# Refining a minibinder against a probable transcriptional regulator

The target was a probable transcriptional regulator from Alphaproteobacteria.

Target sequence: MNLSPGLFGKPNGPVNGSGDTLTPFKHQLPEHPMVPFFVMIKCQLGKTYQVADAIADAEIASEVYSTSGDYDLLVKFYVEDGSDIGHFVNEKVHPIDGIQDTKTIITFKAF

Starting binder: SDERIVVIIRQYPLEESVEEIEREVREIVRRYRRRGFEVKEAAASYEEDKGTVTVIIILEKRRSQ

Predicted complex (target, then binder):
């Protein structure tokens, strides 16, 4: 198997995995994969920035976007494959003050 | 005032044809590309228990130059 030489980005700092020869060549074993999902969040009136800040401070989300329409925020999370996403949302998202409603979106097709 | 990222969420009844959803998505994307955006992410979730399809489109303004 040929991996690109590089891991490009011969960076100065921490690297990609743990050295430039991370990938075994004989059998490519799956890593413990992280899978994304989204949560749309409707915030109580006037609380959108507070909710977004709380999500950022908790360091649980990879991306937070402002949205228009029926919801106010779209948040992308990553979890280990096979995790209970509903439990994650109930424990990590629902307790945040200022949330009115959530809708979890588990994506399985991209355009 | 500083829209570098645009997020579009659309919901359709589950019975909506895939072709019609794709046509609408392409039209949205085309409009934003004319304003300097590119697609960062596009995904759909089929929610059979709710009878809906939710489509997410994330667009990002190209860096200048």
């Amino acid at each position: 198997m040929n991996l690109s030489p590089g891991l490009f980005g011969k960076p100065n700092g921490p690297v990609n995995g743990s050295g430039d020869t991370l990938t075994p060549f004989k059998h490519q074993l799956p890593e413990h994969p992280m899978v994304p999902f989204f949560v749309m969040i409707k915030c109580q009136l006037g609380k959108t920035y507070q909710v977004a800040d709380a999500i950022a401070d908790a360091e649980i989300a990879s991306e937070v976007y402002s949205t228009s329409g029926d919801y106010d925020l779209l948040v992308k999370f990553y979890v280990e494959d096979g995790s209970d996403i509903g439990h994650f949302v109930n424990e990590k998202v629902h307790p945040i003050d200022g949330i009115q409603d959530t809708k979890t979106i588990i994506t399985f097709k991209a355009f | 005032s500083d829209e570098r990222i645009v997020v579009i969420i659309r919901q359709y009844p589950l019975e909506e044809s895939v072709e019609e959803i794709e046509r609408e998505v392409r039209e949205i994307v085309r409009r934003y590309r004319r304003r300097g955006f590119e697609v960062k992410e596009a995904a759909a979730s089929y929610e059979e228990d709710k009878g809906t399809v939710t489509v997410i489109i994330i667009l990002e303004k190209r860096r200048s130059q």

Nothing was measured in a lab: every structure and outcome here was a computer prediction.

## 1. T52V/T54V

The T52V/T54V mutant tied in the prediction with the starting binder, which remained the template, the design on which changes were made. Binder position 52 had no lasting target contact, while position 54 touched target I105 as either threonine or the similarly sized valine.

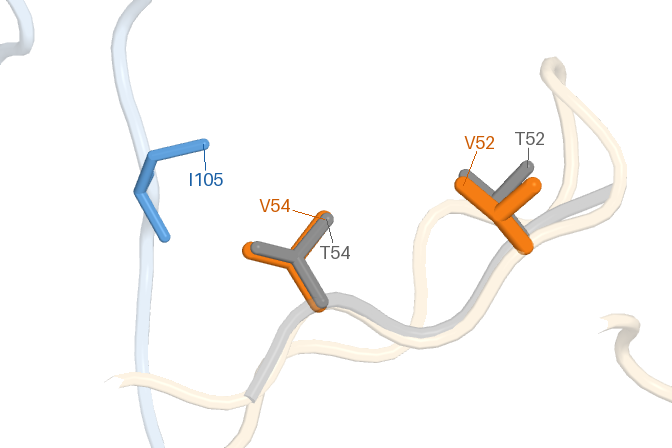
T52V/T54V near target I105, with old side chains gray, new ones orange and target residues blue. In every panel, a dashed line is a polar contact in that particular model; only those that persist from model to model count as bonds in the text.

## 2. A43Y/E47W

A43Y/E47W left predicted affinity about level. Binder A43 had rested against target T107, and binder E47 had formed a salt bridge with target K103. The model could not place the mutant reliably, so what the aromatic rings did was unclear.

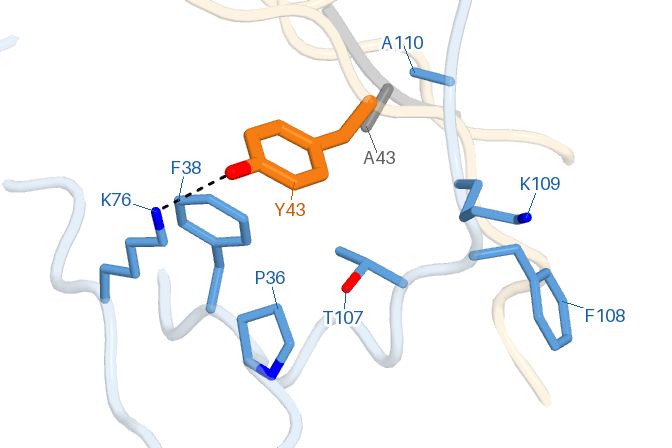
A43Y among target residues including F38, K76 and T107.

## 3. I56Q/I58A

With I56Q/I58A, the modelled interaction got weaker. The two isoleucines, on the binder's third strand, had together covered target F38, Y65, L74 and I105. The mutant's pose was uncertain, but a polar glutamine and a short alanine probably suited this hydrophobic patch less well.

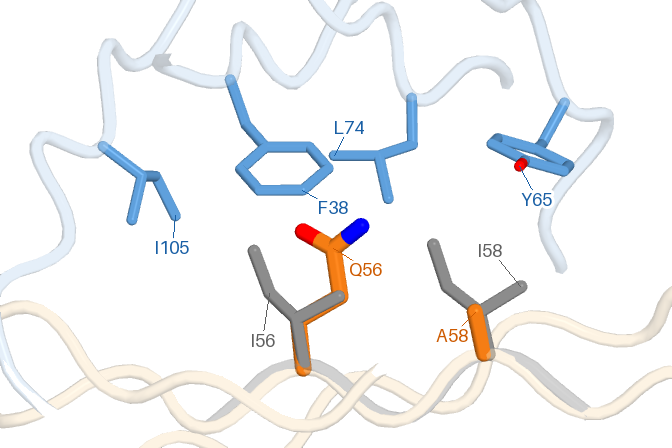
I56Q/I58A laid onto the template's pose, with target F38, Y65, L74 and I105.

## 4. I21F

I21F made no real difference to the prediction. Binder I21, in the helix, had no persistent contact with the target, and the mutant's placement was too doubtful to show whether phenylalanine added one.

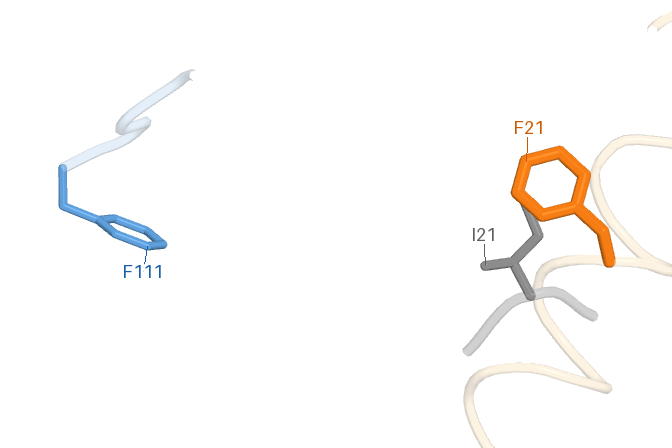
I21F with target F111.

## 5. A42L/I58R

A42L/I58R came out behind in the prediction. Binder A42 had touched target F111 and shared a backbone hydrogen bond with it, while binder I58 had lain against target F38 and Y65. Putting a charge on that patch may have been costly, though no dependable structure emerged and the changes were not separated.

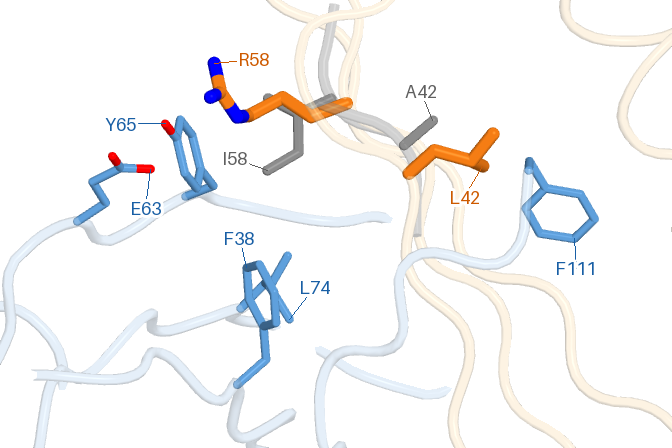
A42L/I58R with target F38, E63, Y65, L74 and F111.

## 6. A42L/T54I

Predicted affinity rose with A42L/T54I, and this mutant became the template. Binder I54 kept the contact with target I105, perhaps covering it better than threonine or valine had. However, binder L42 made no steady contact, and target F111 lost its contacts with binder positions 42 and 25, so the contacts did not readily explain the gain. Leucine's presence here suggested that I58R had been the liability in mutant 5.

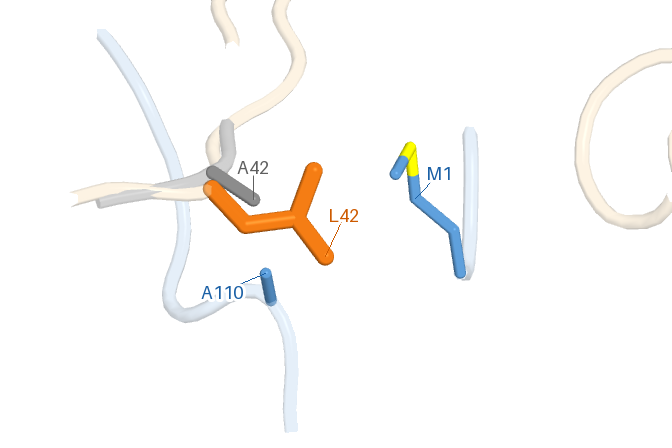
A42L with target M1 and A110.

## 7. S45G

S45G strengthened the modelled interaction and was carried forward. Binder S45, on the second strand, had hydrogen-bonded to the backbone of target I106. Glycine only grazed target residues 105 to 108, but neighbouring binder A44 gained contact with target F108. Removing the side chain may have let the strands settle together.

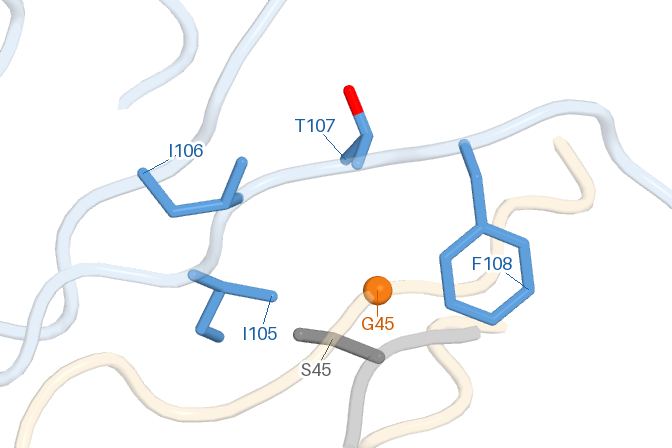
S45G beside target I105, I106, T107 and F108.

## 8. E22L

E22L scored level with the template and was not kept. This position on the binder's helix leaned against target F111 before and after, so a more hydrophobic side chain brought no evident advantage.

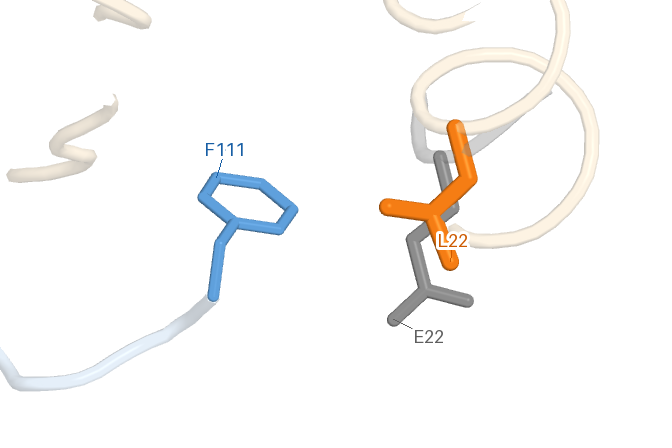
E22L with target F111.

## 9. A44S/V55A

By the model, A44S/V55A was about as likely to bind as the template. At binder position 44, serine retained a backbone hydrogen bond to target F108 and contact with target F111, but no longer nestled against F108. Shortening binder V55 removed its contact with F111. These losses appeared tolerable.

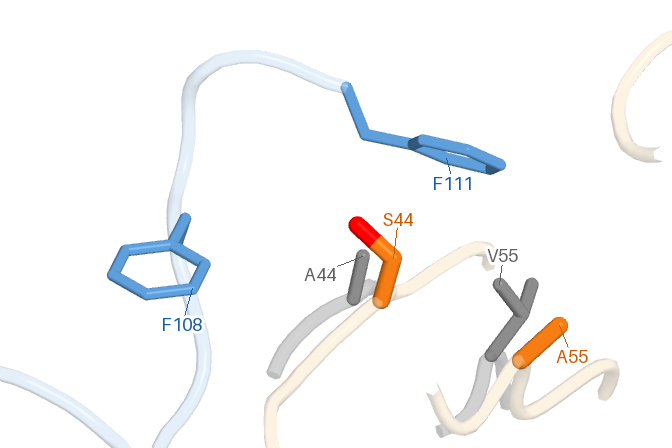
A44S/V55A with target F108 and F111.

## 10. G45N/I56R

Predicted affinity fell sharply with G45N/I56R. Asparagine restored a side chain where removing one had helped, and arginine put a charge where binder I56 had met target F38, L74 and I105. Either could have disrupted the fit, and the model found no convincing arrangement for the complex.

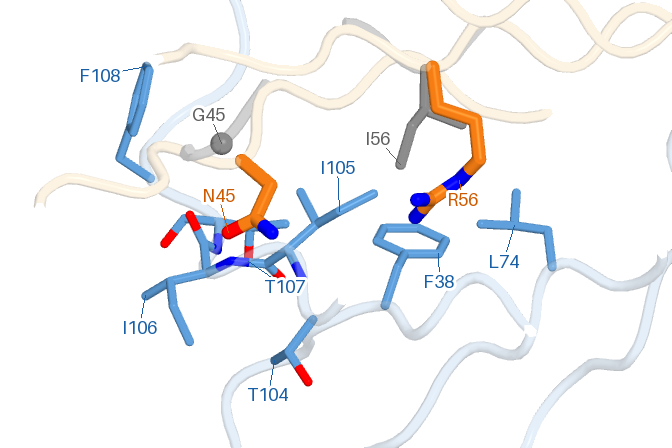
G45N/I56R laid onto the template's pose, with target residues including F38, L74 and I105.

## 11. E41L/I58M

E41L/I58M scored far below the template. Binder E41 had touched target F38 and formed a salt bridge with target K76, despite lying near the like-charged target E63. Leucine could not supply that bridge, and flexible methionine may have fitted target Y65 less well than binder I58 had. The mutant's uncertain pose left both explanations open.

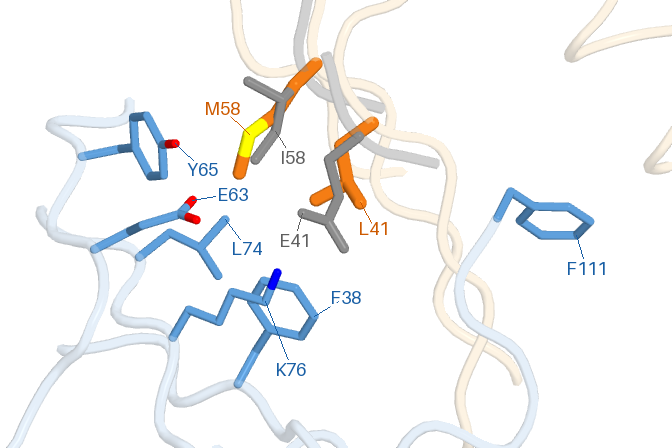
E41L/I58M with target residues including F38, E63, Y65 and K76.

## 12. V7A/E47D

The modelled interaction held steady with V7A/E47D, and the template stayed. On the binder's first strand, A7 still reached target Y65 but lost target T67. Binder D47 preserved the salt bridge to target K103. Binder D49 also paired with that lysine, and binder K40 gained a hydrogen bond to Y65, without net benefit.

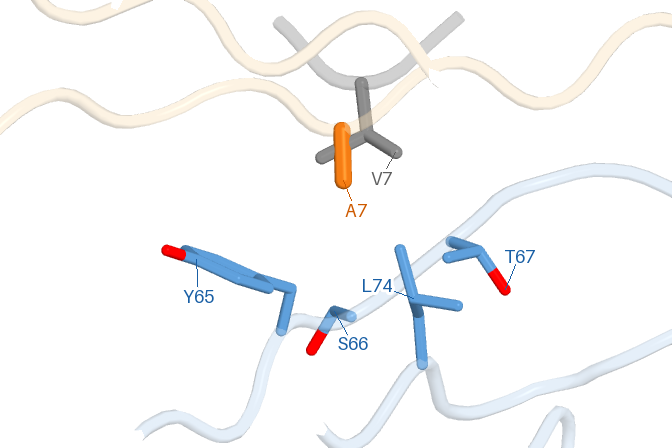
V7A with target Y65, S66, T67 and L74.

## 13. I58S

I58S made the modelled interaction much weaker. The small, polar serine lost the isoleucine's contact with target Y65. New hydrogen bonds, from binder K40 to Y65 and between the backbones of binder L42 and target F111, did not compensate. As a single change, this was the clearest evidence that binder position 58 needed hydrophobic bulk.

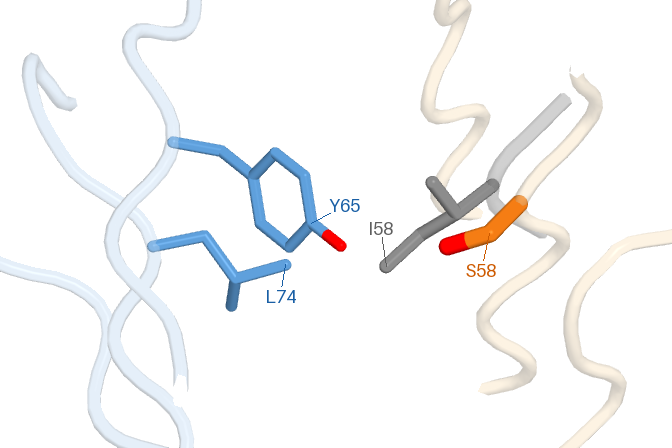
I58S with target Y65 and L74.

## 14. I56E/I58M

I56E/I58M came out far behind in the prediction. Its binding mode was unresolved, but burying glutamate against target F38, L74 and I105 would probably be costly. I58M had also appeared in the steep drop of mutant 11, so the charge could not take all the blame.

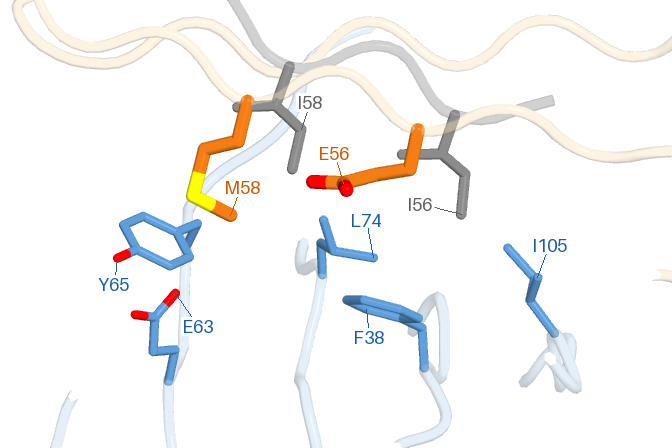
I56E/I58M with target F38, E63, Y65, L74 and I105.

## 15. Y46R/E47D

Predicted affinity was essentially unchanged by Y46R/E47D. Binder R46 gave up tyrosine's contact with target F108 but kept the hydrogen bond to target I106, which involved only backbone atoms. Binder D47 again maintained the salt bridge with target K103.

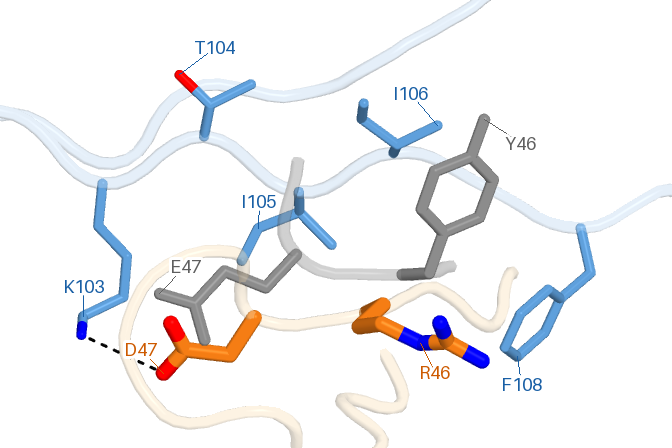
Y46R/E47D with target residues including K103, I106 and F108.

## 16. E22K/E47D

E22K/E47D came out ahead in the prediction and became the template. Binder K22 still lay against target F111, which regained contact with binder V25 and lost it with binder A44. Binder D47 and D49 both formed salt bridges with target K103. That pairing had also appeared in mutant 12 without a gain, hinting that E22K contributed, although neither change was tested alone.

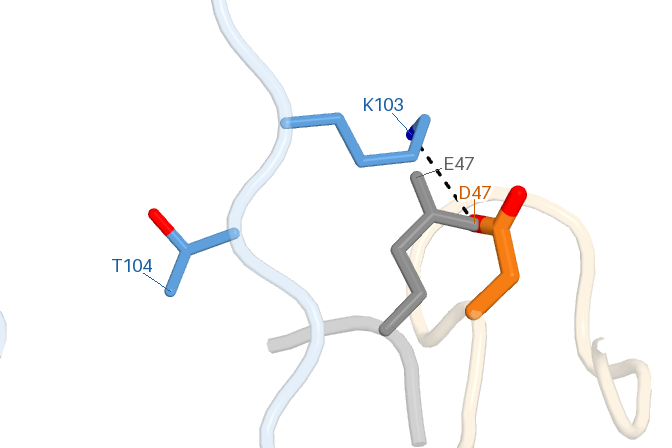
E47D with target K103 and T104.

## 17. D2N/E48M

D2N/E48M was less likely to bind than the template, by the model. Neither binder loop position had a lasting target contact before or after, so the contacts did not explain the decline.

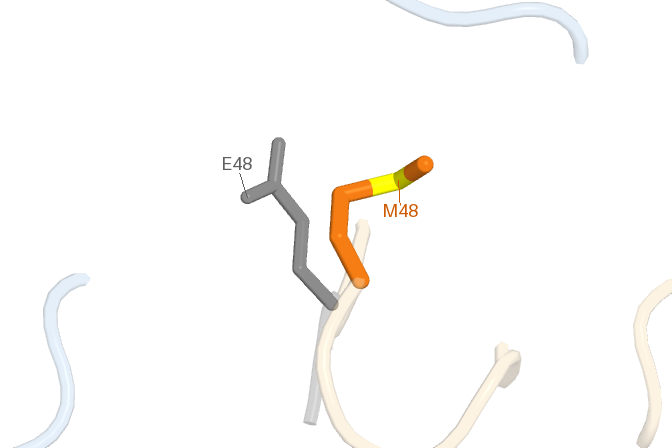
E48M, with no target residue close enough to draw.

## 18. E41D/G45L

With E41D/G45L, predicted affinity fell steeply. The shorter aspartate may have struggled to reach target K76, and leucine may have crowded the target strand around I106, where binder G45 had left room. With two changes and no trustworthy pose, the cause stayed unsettled.

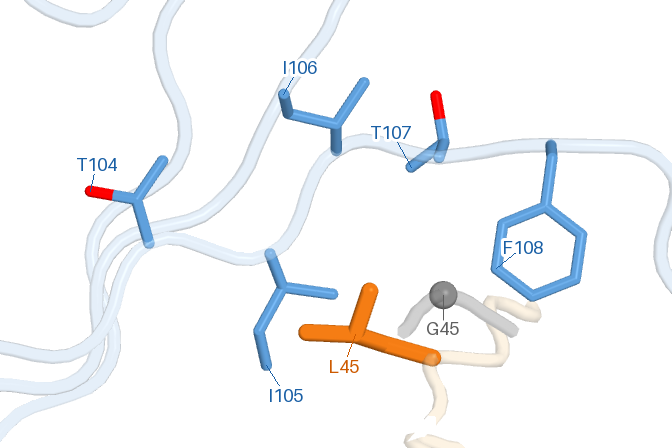
G45L beside target T104, I105, I106, T107 and F108.

## 19. E48M

E48M alone scored below the template, showing that it could lower predicted affinity without D2N. Neither side chain at this binder position consistently touched the target. An indirect effect on the loop's charge or shape was possible, but the contacts offered no explanation.

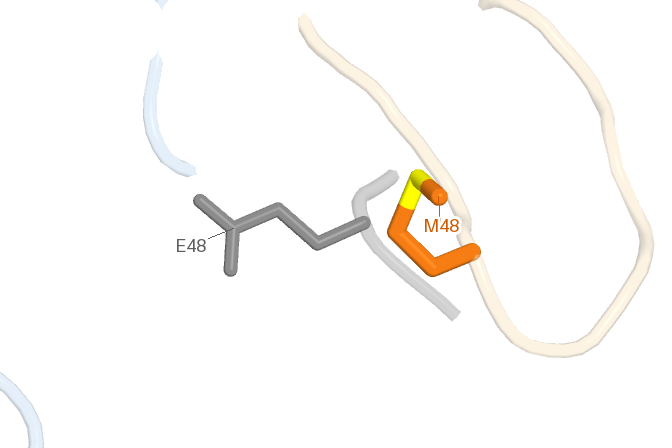
E48M in the binder, with no target residue near enough to show.

## What the target wanted from a binder

The best design was mutant 16, which carried E22K/A42L/S45G/E47D/T54I. It came out far ahead of the starting binder in the prediction, with a confidently modelled interface.

Final binder: SDERIVVIIRQYPLEESVEEIKREVREIVRRYRRRGFEVKELAAGYDEDKGTVIVIIILEKRRSQ

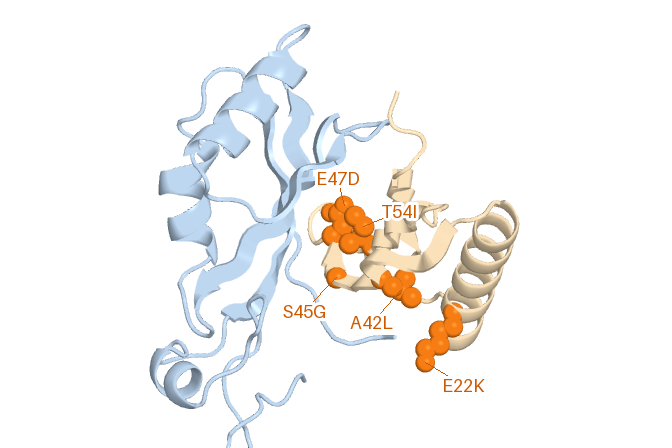
The final complex, with the target pale blue, the binder pale orange and the changed side chains as orange spheres.

The predictions favored a hydrophobic binder sheet, with I54 against target I105, I56 against target F38 and L74, and I58 against target Y65. Binder I5, V7 and I9 extended this surface over target Y65, T67 and M40. They also favored glycine at binder position 45, beside the backbone hydrogen bond from binder A44 to target F108. Binder K22, V25, L42 and V55 gathered around target F111, a region more tolerant of substitution.

Complementary charges completed the favored interface: binder E41 paired with target K76, binder D47 and D49 with target K103, and binder K50 with target D70. Binder E48 was worth keeping despite having no steady target contact.

The predictions argued most directly against a small polar residue at binder position 58. Polar or charged residues at 56, larger side chains at 45 and replacements for E41 also looked best avoided, although that evidence came from paired changes.